Tuning a minibinder against a DUF433 protein

The surface covered by this binder is mostly helical. It runs along the C-terminal stretch of a DUF433 domain-containing protein from Planctomycetia, where leucines and a tryptophan lie among charged side chains, and spills onto loops earlier in the chain. The binder has 93 residues and four helices.

Target sequence: MTEATPEYVTQTSEGACRIAGTRVSLDSIVHAYWDGRMPEAIAADFPTLSVEQVHGAIAFYLRNKAQIDRHIREQKTRWQSLQRESTDKHGALLKRLRESSRQPTQE

Starting binder: SEFEEIIKELKQVLKDLIQKIIKKMGEPDAVEDMRKLIKLFVKLFREKNKGKITSKTAEKYIREIKRIAKLSEAARFIGDLQIEYIKAFFSSQ

Here is the predicted structure of the unmutated complex.
């Protein structure tokens, strides 16, 4: 076969990887792959993707495994830090919402 | 009203969080998805303020939020928070 391999993953100027022609993050596909999900099951969770696109994304990941593993590990640390920063406001707002749903304001 | 003030604060918290995500995570392509999530969230609560939305209708909004949240880690982070807020408000049902 002499045809060029389709490009399944594109990179933004900021370095984020997306499935070509979509806004689906490569990281989302890699996480599903790490959970042991078959490509057909992954495609079912991402209706904008074909099974071919999922296979292409996995192949791209495996070709660039060291770089992508490092990226995802760093992102996980950043998400955990961000989540900790928001915890106090999140809890207070949840309490206000619960109270608002139970008692209509009368005045 | 008190309800409108809570919704205003929720919207501002989500907008501030989006700016932090853009700055810290470098996911500018997810901005449109996160903005769609805010629009859905605000629409749900404004329709609830008119007394016309049930918990069954809220589940339809949750499904759409989940669909968008699958597009990226940034969208998932925002969507998961929104779902928690929606459930907190409608949890008595």
């Amino acid at each position: 076969m002499t045809e060029a391999t389709p490009e399944y993953v594109t990179q933004t100027s900021e370095g984020a990887c997306r499935i070509a022609g979509t806004r689906v993050s490569l990281d989302s596909i890699v996480h599903a792959y790490w959970d042991g999900r078959m490509p057909e099951a992954i495609a079912a969770d991402f209706p904008t993707l074909s099974v071919e696109q999922v296979h292409g994304a996995i192949a791209f990941y495996l070709r660039n495994k060291a770089q992508i593993d490092r990226h995802i590990r760093e992102q996980k640390t950043r998400w955990q830090s961000l989540q900790r920063e928001s915890t106090d406001k999140h809890g207070a707002l949840l309490k206000r919402l619960r109270e608002s749903s139970r008692q209509p304001t009368q005045e | 009203s008190e309800f409108e003030e809570i919704i205003k604060e929720l919207k501002q918290v989500l907008k501030d969080l989006i700016q932090k995500i853009i700055k810290k995570m470098g996911e500018p392509d997810a901005v449109e998805d996160m903005r769609k999530l805010i629009k859905l969230f605000v629409k749900l609560f404004r329709e609830k303020n008119k007394g016309k939305i049930t918990s069954k209708t809220a589940e339809k909004y949750i499904r759409e939020i989940k669909r968008i949240a699958k597009l990226s880690e940034a969208a998932r982070f925002i969507g998961d928070l929104q779902i928690e807020y929606i459930k907190a408000f409608f949890s008595s049902q």

All structures and binding outcomes here come from computation, and none is measured. Each design changes the parent sequence, meaning the best binder so far, and is compared with it.

1. Problem: What is the verdict on E9L+A74V: a help, a hindrance, or neither? Solution: A predicted hindrance. In the parent, binder Glu9 lies against target Leu93 and forms a salt bridge with target Arg96, while binder Ala74 grazes target Trp79. Leucine cannot pair with arginine, and valine may crowd the tryptophan. The variant has no reliable modelled placement, so neither idea can be checked.

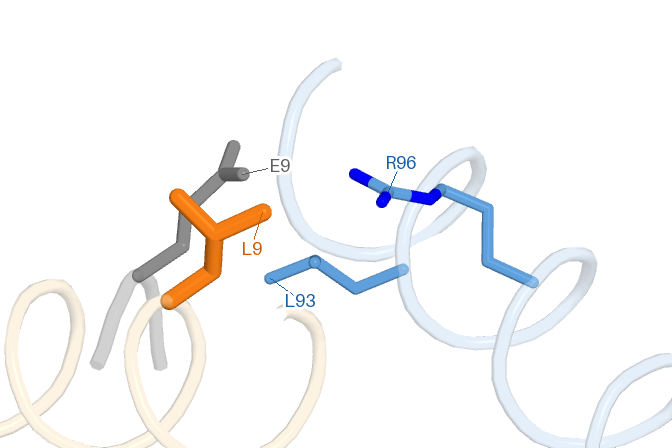
E9L beside target Leu93 and Arg96, with the old side chain in gray, the new one in orange and target residues in blue. Each close-up shows one of several predicted models, with close polar atoms joined by dashes; the text goes by what most predictions agree on, which may be fewer bonds.

2. Problem: Would E27M+F77S+Y85H help or hurt the interaction? Solution: Hurt, and badly, the model predicts. Binder Glu27 is only lightly engaged, but on helix 4, Phe77 covers target Trp79, Leu82 and Gln83, and Tyr85 covers target His90, Leu94 and Leu97. Making both rings smaller and more polar probably strips away hydrophobic packing, though no convincing complex emerges to show it.

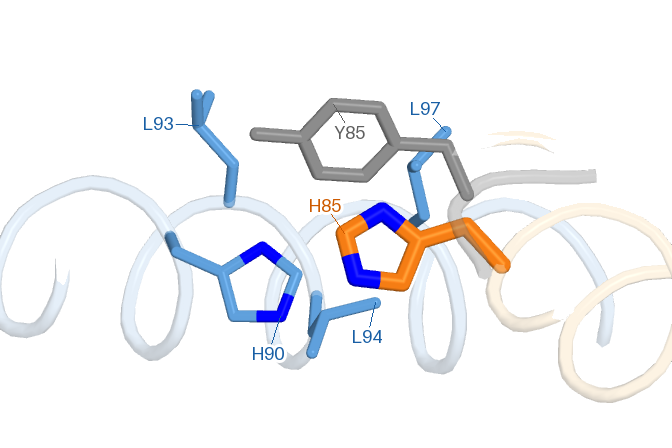
Y85H overlaid on the parent's pose, with target His90, Leu93, Leu94 and Leu97.

3. Problem: Does I6Y+K70Y reduce affinity for the target? Solution: Yes, predicted affinity falls. Binder Ile6 normally rests on target Arg96 and Leu97, and binder Lys70 on target Phe46. Tyrosine puts a broad, rigid ring in each spot and may fit one or both poorly. The new contacts are too uncertain to read.

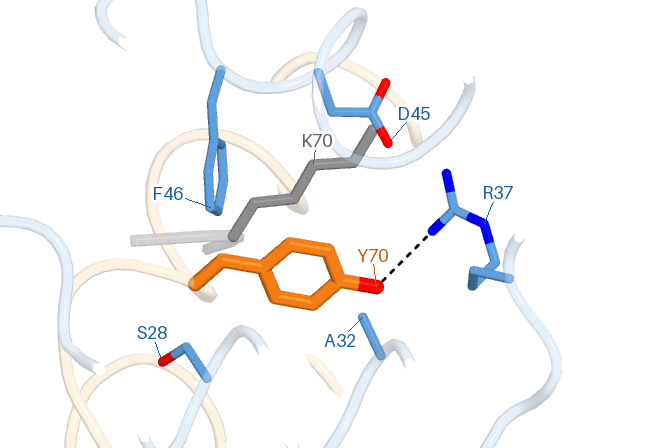
K70Y among target Ser28, Ala32, Arg37, Asp45 and Phe46.

4. Problem: Any binding benefit from K24Q+K70P? Solution: None, the pair is a predicted liability. Glutamine lacks the charge that pairs binder Lys24 with target Glu85. Proline removes the long binder side chain lying on target Phe46 and could distort helix 3. Either might be responsible, and the model cannot place this variant with confidence.

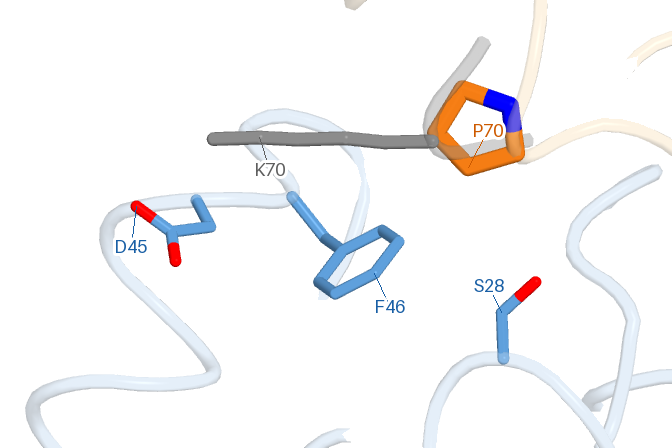
K70P near target Ser28, Asp45 and Phe46.

5. Problem: Is L17V+K70R+F89P a help, a hindrance, or neither? Solution: A large hindrance in the prediction, with no dependable pose. Valine shortens binder Leu17, which touches target Leu82, while arginine preserves the charge at binder position 70. Proline is the most drastic change: it removes the binder ring lying on target Leu97, Ser100 and Ser101, and may disrupt helix 4.

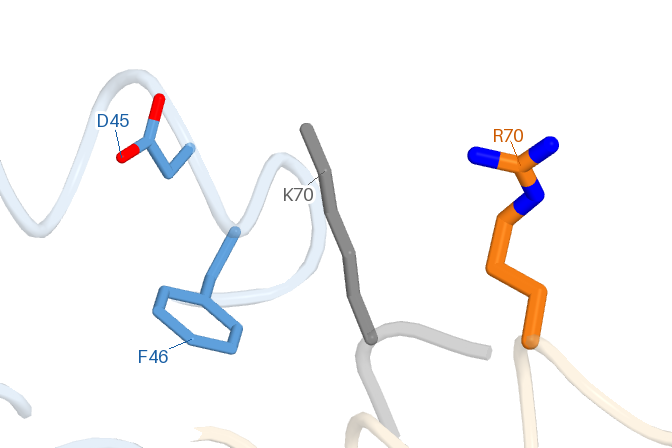
K70R superimposed on the parent's pose, beside target Asp45 and Phe46.

6. Problem: Would L81N help or hurt? Solution: Neither, really, as modelled. Binder Leu81 packs against target His90, whereas the asparagine hydrogen-bonds to target Gln83. A polar contact seems to compensate for a greasy one on this polar patch. The starting binder remains the parent sequence.

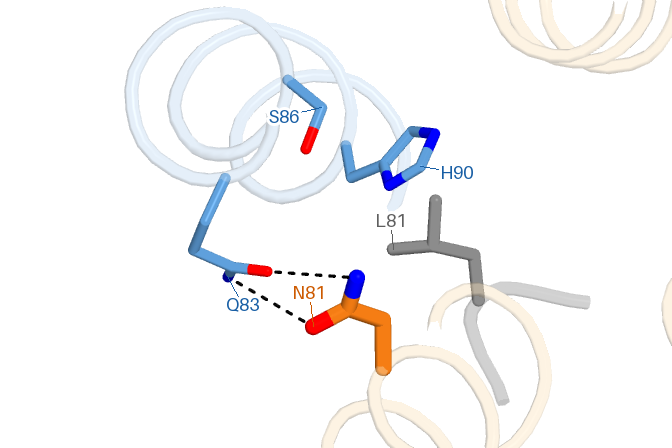
L81N with target Gln83, Ser86 and His90.

7. Problem: Does I6L+E73P+L81N weaken binding? Solution: No, predicted affinity rises. Binder Leu6 keeps isoleucine's contacts with target Arg96 and Leu97, and binder Asn81 now hydrogen-bonds to target His90. Binder Pro73 keeps the contact with target Trp79 and adds target Asp27, an unwelcoming neighbour for the old glutamate. Since L81N alone is neutral, the gain probably involves one or both of the other changes. All three enter the parent sequence.

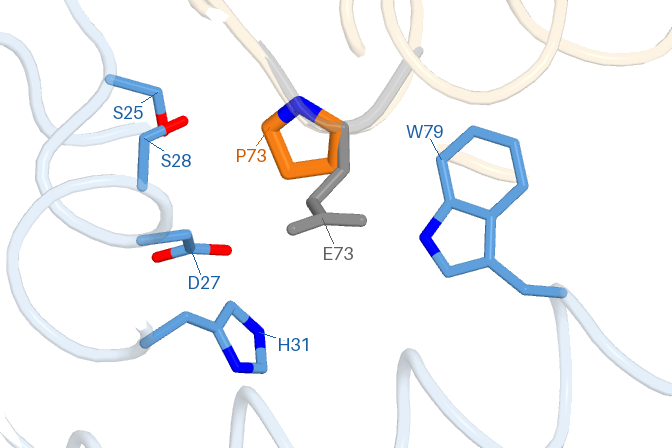
E73P beside target Ser25, Asp27, Ser28, His31 and Trp79.

8. Problem: Is there any benefit from A88F? Solution: No, it is a computed liability. Both the old alanine and the new phenylalanine touch target Arg98, so the ring finds no new partner. Contacts shift along helix 1, where binder Val13 trades target Lys89 and Leu93 for His90. The added bulk may be nudging the binder out of its seat.

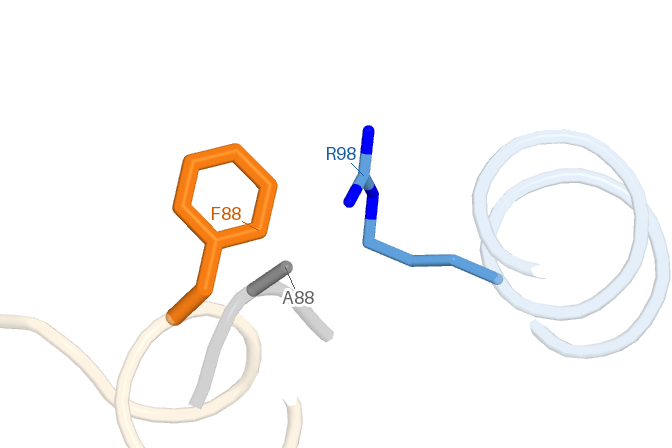
A88F next to target Arg98, with the old binder laid onto the new pose.

9. Problem: How should we judge E9G+V13A+F77I? Solution: As a severe predicted hindrance. The changes remove binder Glu9's partnership with target Arg96, trim binder Val13 where it meets target Lys89 and Leu93, and take the binder's ring off target Trp79, Leu82 and Gln83. Glycine may also loosen helix 1. With no trustworthy structure, the blame cannot be divided.

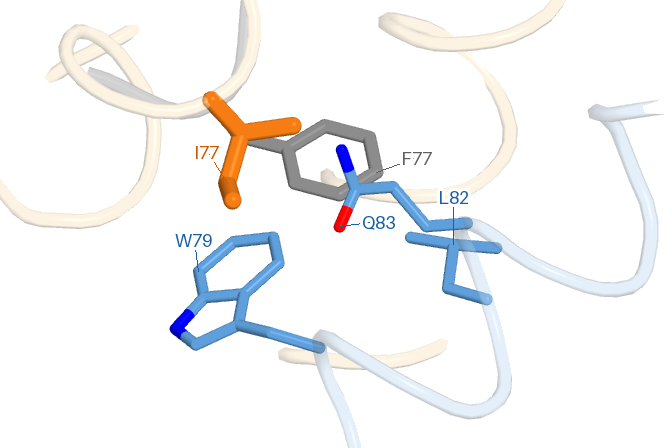
F77I facing target Trp79, Leu82 and Gln83.

10. Problem: Would F3K+P28K help or hurt the interaction? Solution: Help, by the model's estimate. Binder residue 3 only skims the target's tail, before and after. Binder Pro28 hardly reaches target Glu14, but Lys28 packs against it and makes a hydrogen bond involving the backbone, as does binder Glu27. A firmer hold on this target loop is a plausible explanation, although neither change is tested alone. Both are carried forward.

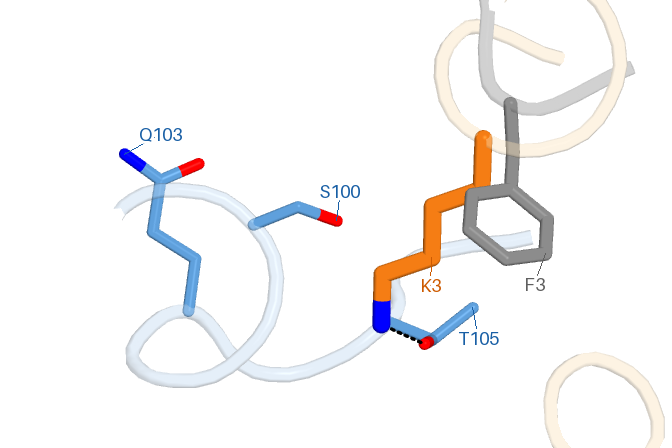
F3K near target Ser100, Gln103 and Thr105.

11. Problem: Does E27P+L71V+Y85F lower affinity? Solution: Yes, computed affinity drops. Proline gives up binder Glu27's salt bridge to target Arg18 and its hydrogen bond to target Glu14. Binder Val71 keeps the backbone bond to target Ser25 and adds contacts with target Val24 and Ser28. Binder Phe85 packs much as tyrosine does but has no hydroxyl for target His90, which also loses its bond to binder Glu84. The missing polar links may together explain the decline.

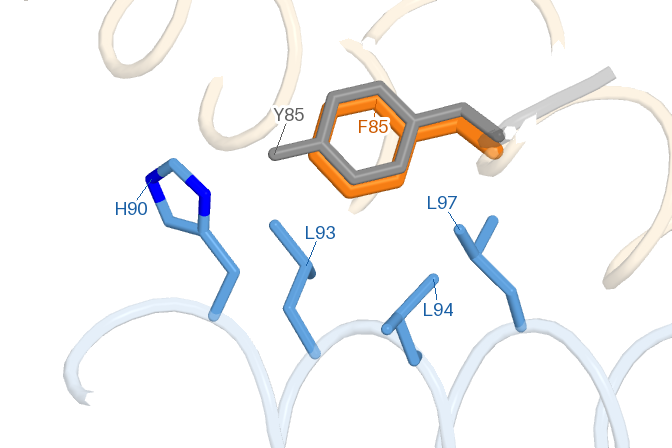
Y85F against target His90, Leu93, Leu94 and Leu97.

12. Problem: Any binding benefit from F45L+R67S+Y85A? Solution: No benefit and no harm is predicted. Binder residue 45 still just brushes target Leu97, and residue 67 has no consistent partner either way. Of Tyr85's broad footprint, binder Ala85 keeps only target Leu94. Binder Leu10 now meets target His90 and Leu94, and binder Ile7 meets target Leu97, so helix 1 may be filling the gap. The parent sequence stays.

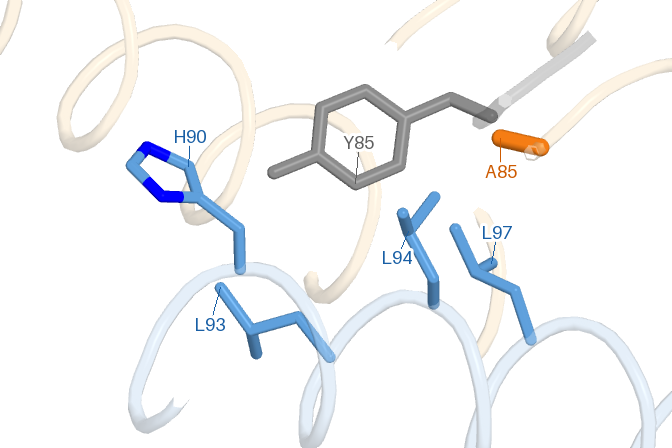
Y85A with target His90, Leu93, Leu94 and Leu97.

13. Problem: What is the verdict on P73V+A74I? Solution: A major hindrance, in the model's view. In the parent, binder Pro73 fits against target Asp27 and Trp79, with Ala74 just touching that tryptophan. Two beta-branched side chains could crowd this corner or unsettle the start of helix 4. That echoes the design containing A74V, though here too the binding pose is unresolved.

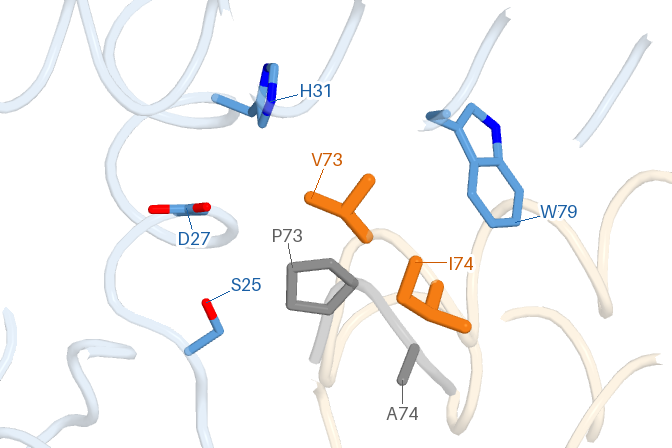
P73V+A74I near target Ser25, Asp27, His31 and Trp79.

14. Problem: Would F77V help or hurt? Solution: It is predicted to hurt a great deal. Binder Phe77 spans target Trp79, Leu82 and Gln83, while valine reaches only Trp79. Farther away, binder Glu27 and Glu84 lose their hydrogen bonds to target Glu14 and His90. This lone change suggests that the ring anchors the interface, consistent with the designs carrying serine or isoleucine here.

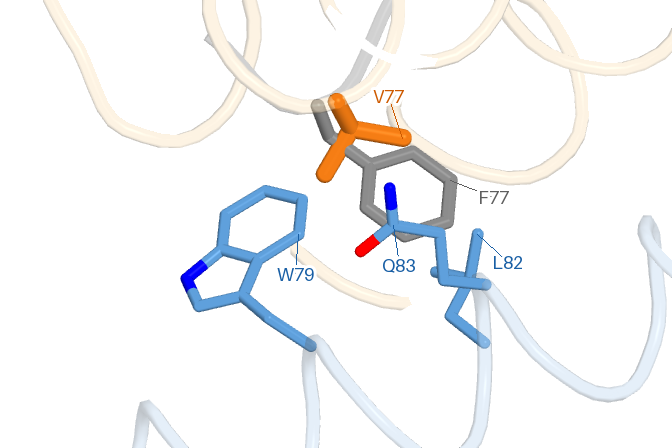
F77V opposite target Trp79, Leu82 and Gln83.

15. Problem: Does E9W+N81K+F89H reduce affinity? Solution: Yes, modelled affinity falls sharply. Binder Trp9 still touches target Leu93 but cannot form the salt bridge to target Arg96. Binder Lys81 merely leans on target Gln83, without asparagine's hydrogen bonds to it and His90. Binder residue 89 shifts from target Leu97 to Arg98. Binder Glu84 and Tyr85 also lose their bonds to target His90, so the collapse of that network is a likely contributor.

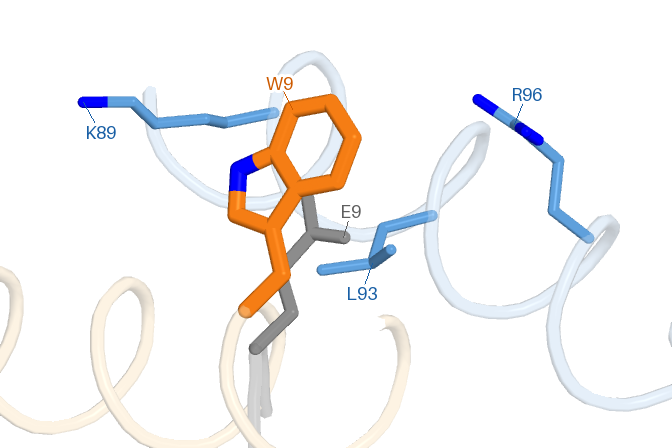
E9W beside target Lys89, Leu93 and Arg96.

16. Problem: Is there a binding benefit from E32P? Solution: Yes, a predicted benefit. Binder Glu32 has no steady target partner, and proline only grazes target Arg23. However, binder Lys36 no longer sits close to that arginine, which should ease repulsion between their positive charges. Proline may subtly reshape the early part of helix 2, since its own contact explains little. The change is kept.

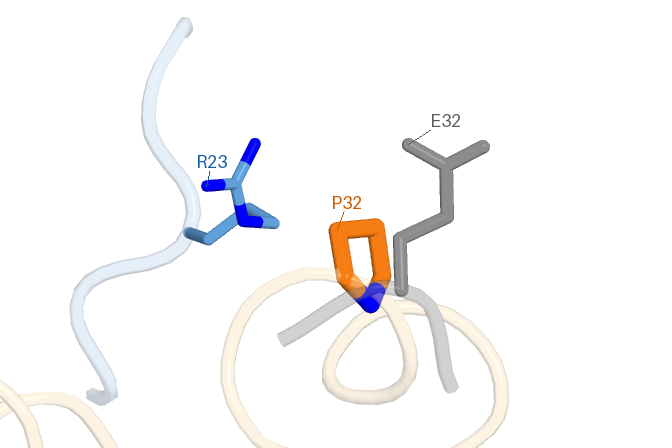
E32P next to target Arg23.

Design 16 is the best overall, carrying F3K+I6L+P28K+E32P+E73P+L81N. Its modelled interface is confident, and it is predicted to bind far better than the starting binder.

Final binder: SEKEELIKELKQVLKDLIQKIIKKMGEKDAVPDMRKLIKLFVKLFREKNKGKITSKTAEKYIREIKRIAKLSPAARFIGDNQIEYIKAFFSSQ

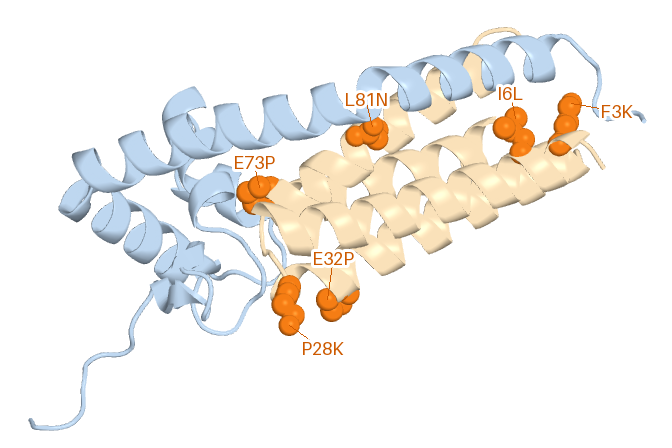
The final complex, with the target in pale blue, the binder in pale orange and side chains that differ from the start as orange spheres.

So what does this target want? Most clearly, the predictions favor a large hydrophobic ring, phenylalanine, at binder position 77, spread over target Trp79, Leu82 and Gln83. Nearby, they favor compact Pro73 and Ala74. The target's Leu93, Leu94 and Leu97 are covered by binder Leu6, Leu10, Val13, Tyr85 and Phe89, although Tyr85 can shrink without predicted cost in one combination.

Around that core, the favored designs offer hydrogen-bonding partners to target His90 through binder Asn81, Glu84 and Tyr85. They also match charges: binder Glu9 with target Arg96, Lys24 with Glu85, Glu27 and Asp29 with Arg18, Asp33 with Arg23, and Lys70 with Asp45. Binder Lys28 holds target Glu14, and Pro32 accompanies less crowding of positive charge at target Arg23. None of those salt bridges is tested in isolation.

The predictions argue most directly against shrinking binder Phe77 or putting a bulky ring at position 88. More tentatively, because the changes come in groups, they disfavor branched residues at 73 and 74, replacing Glu9 or Lys70, and giving up the hydrogen bonds to target His90.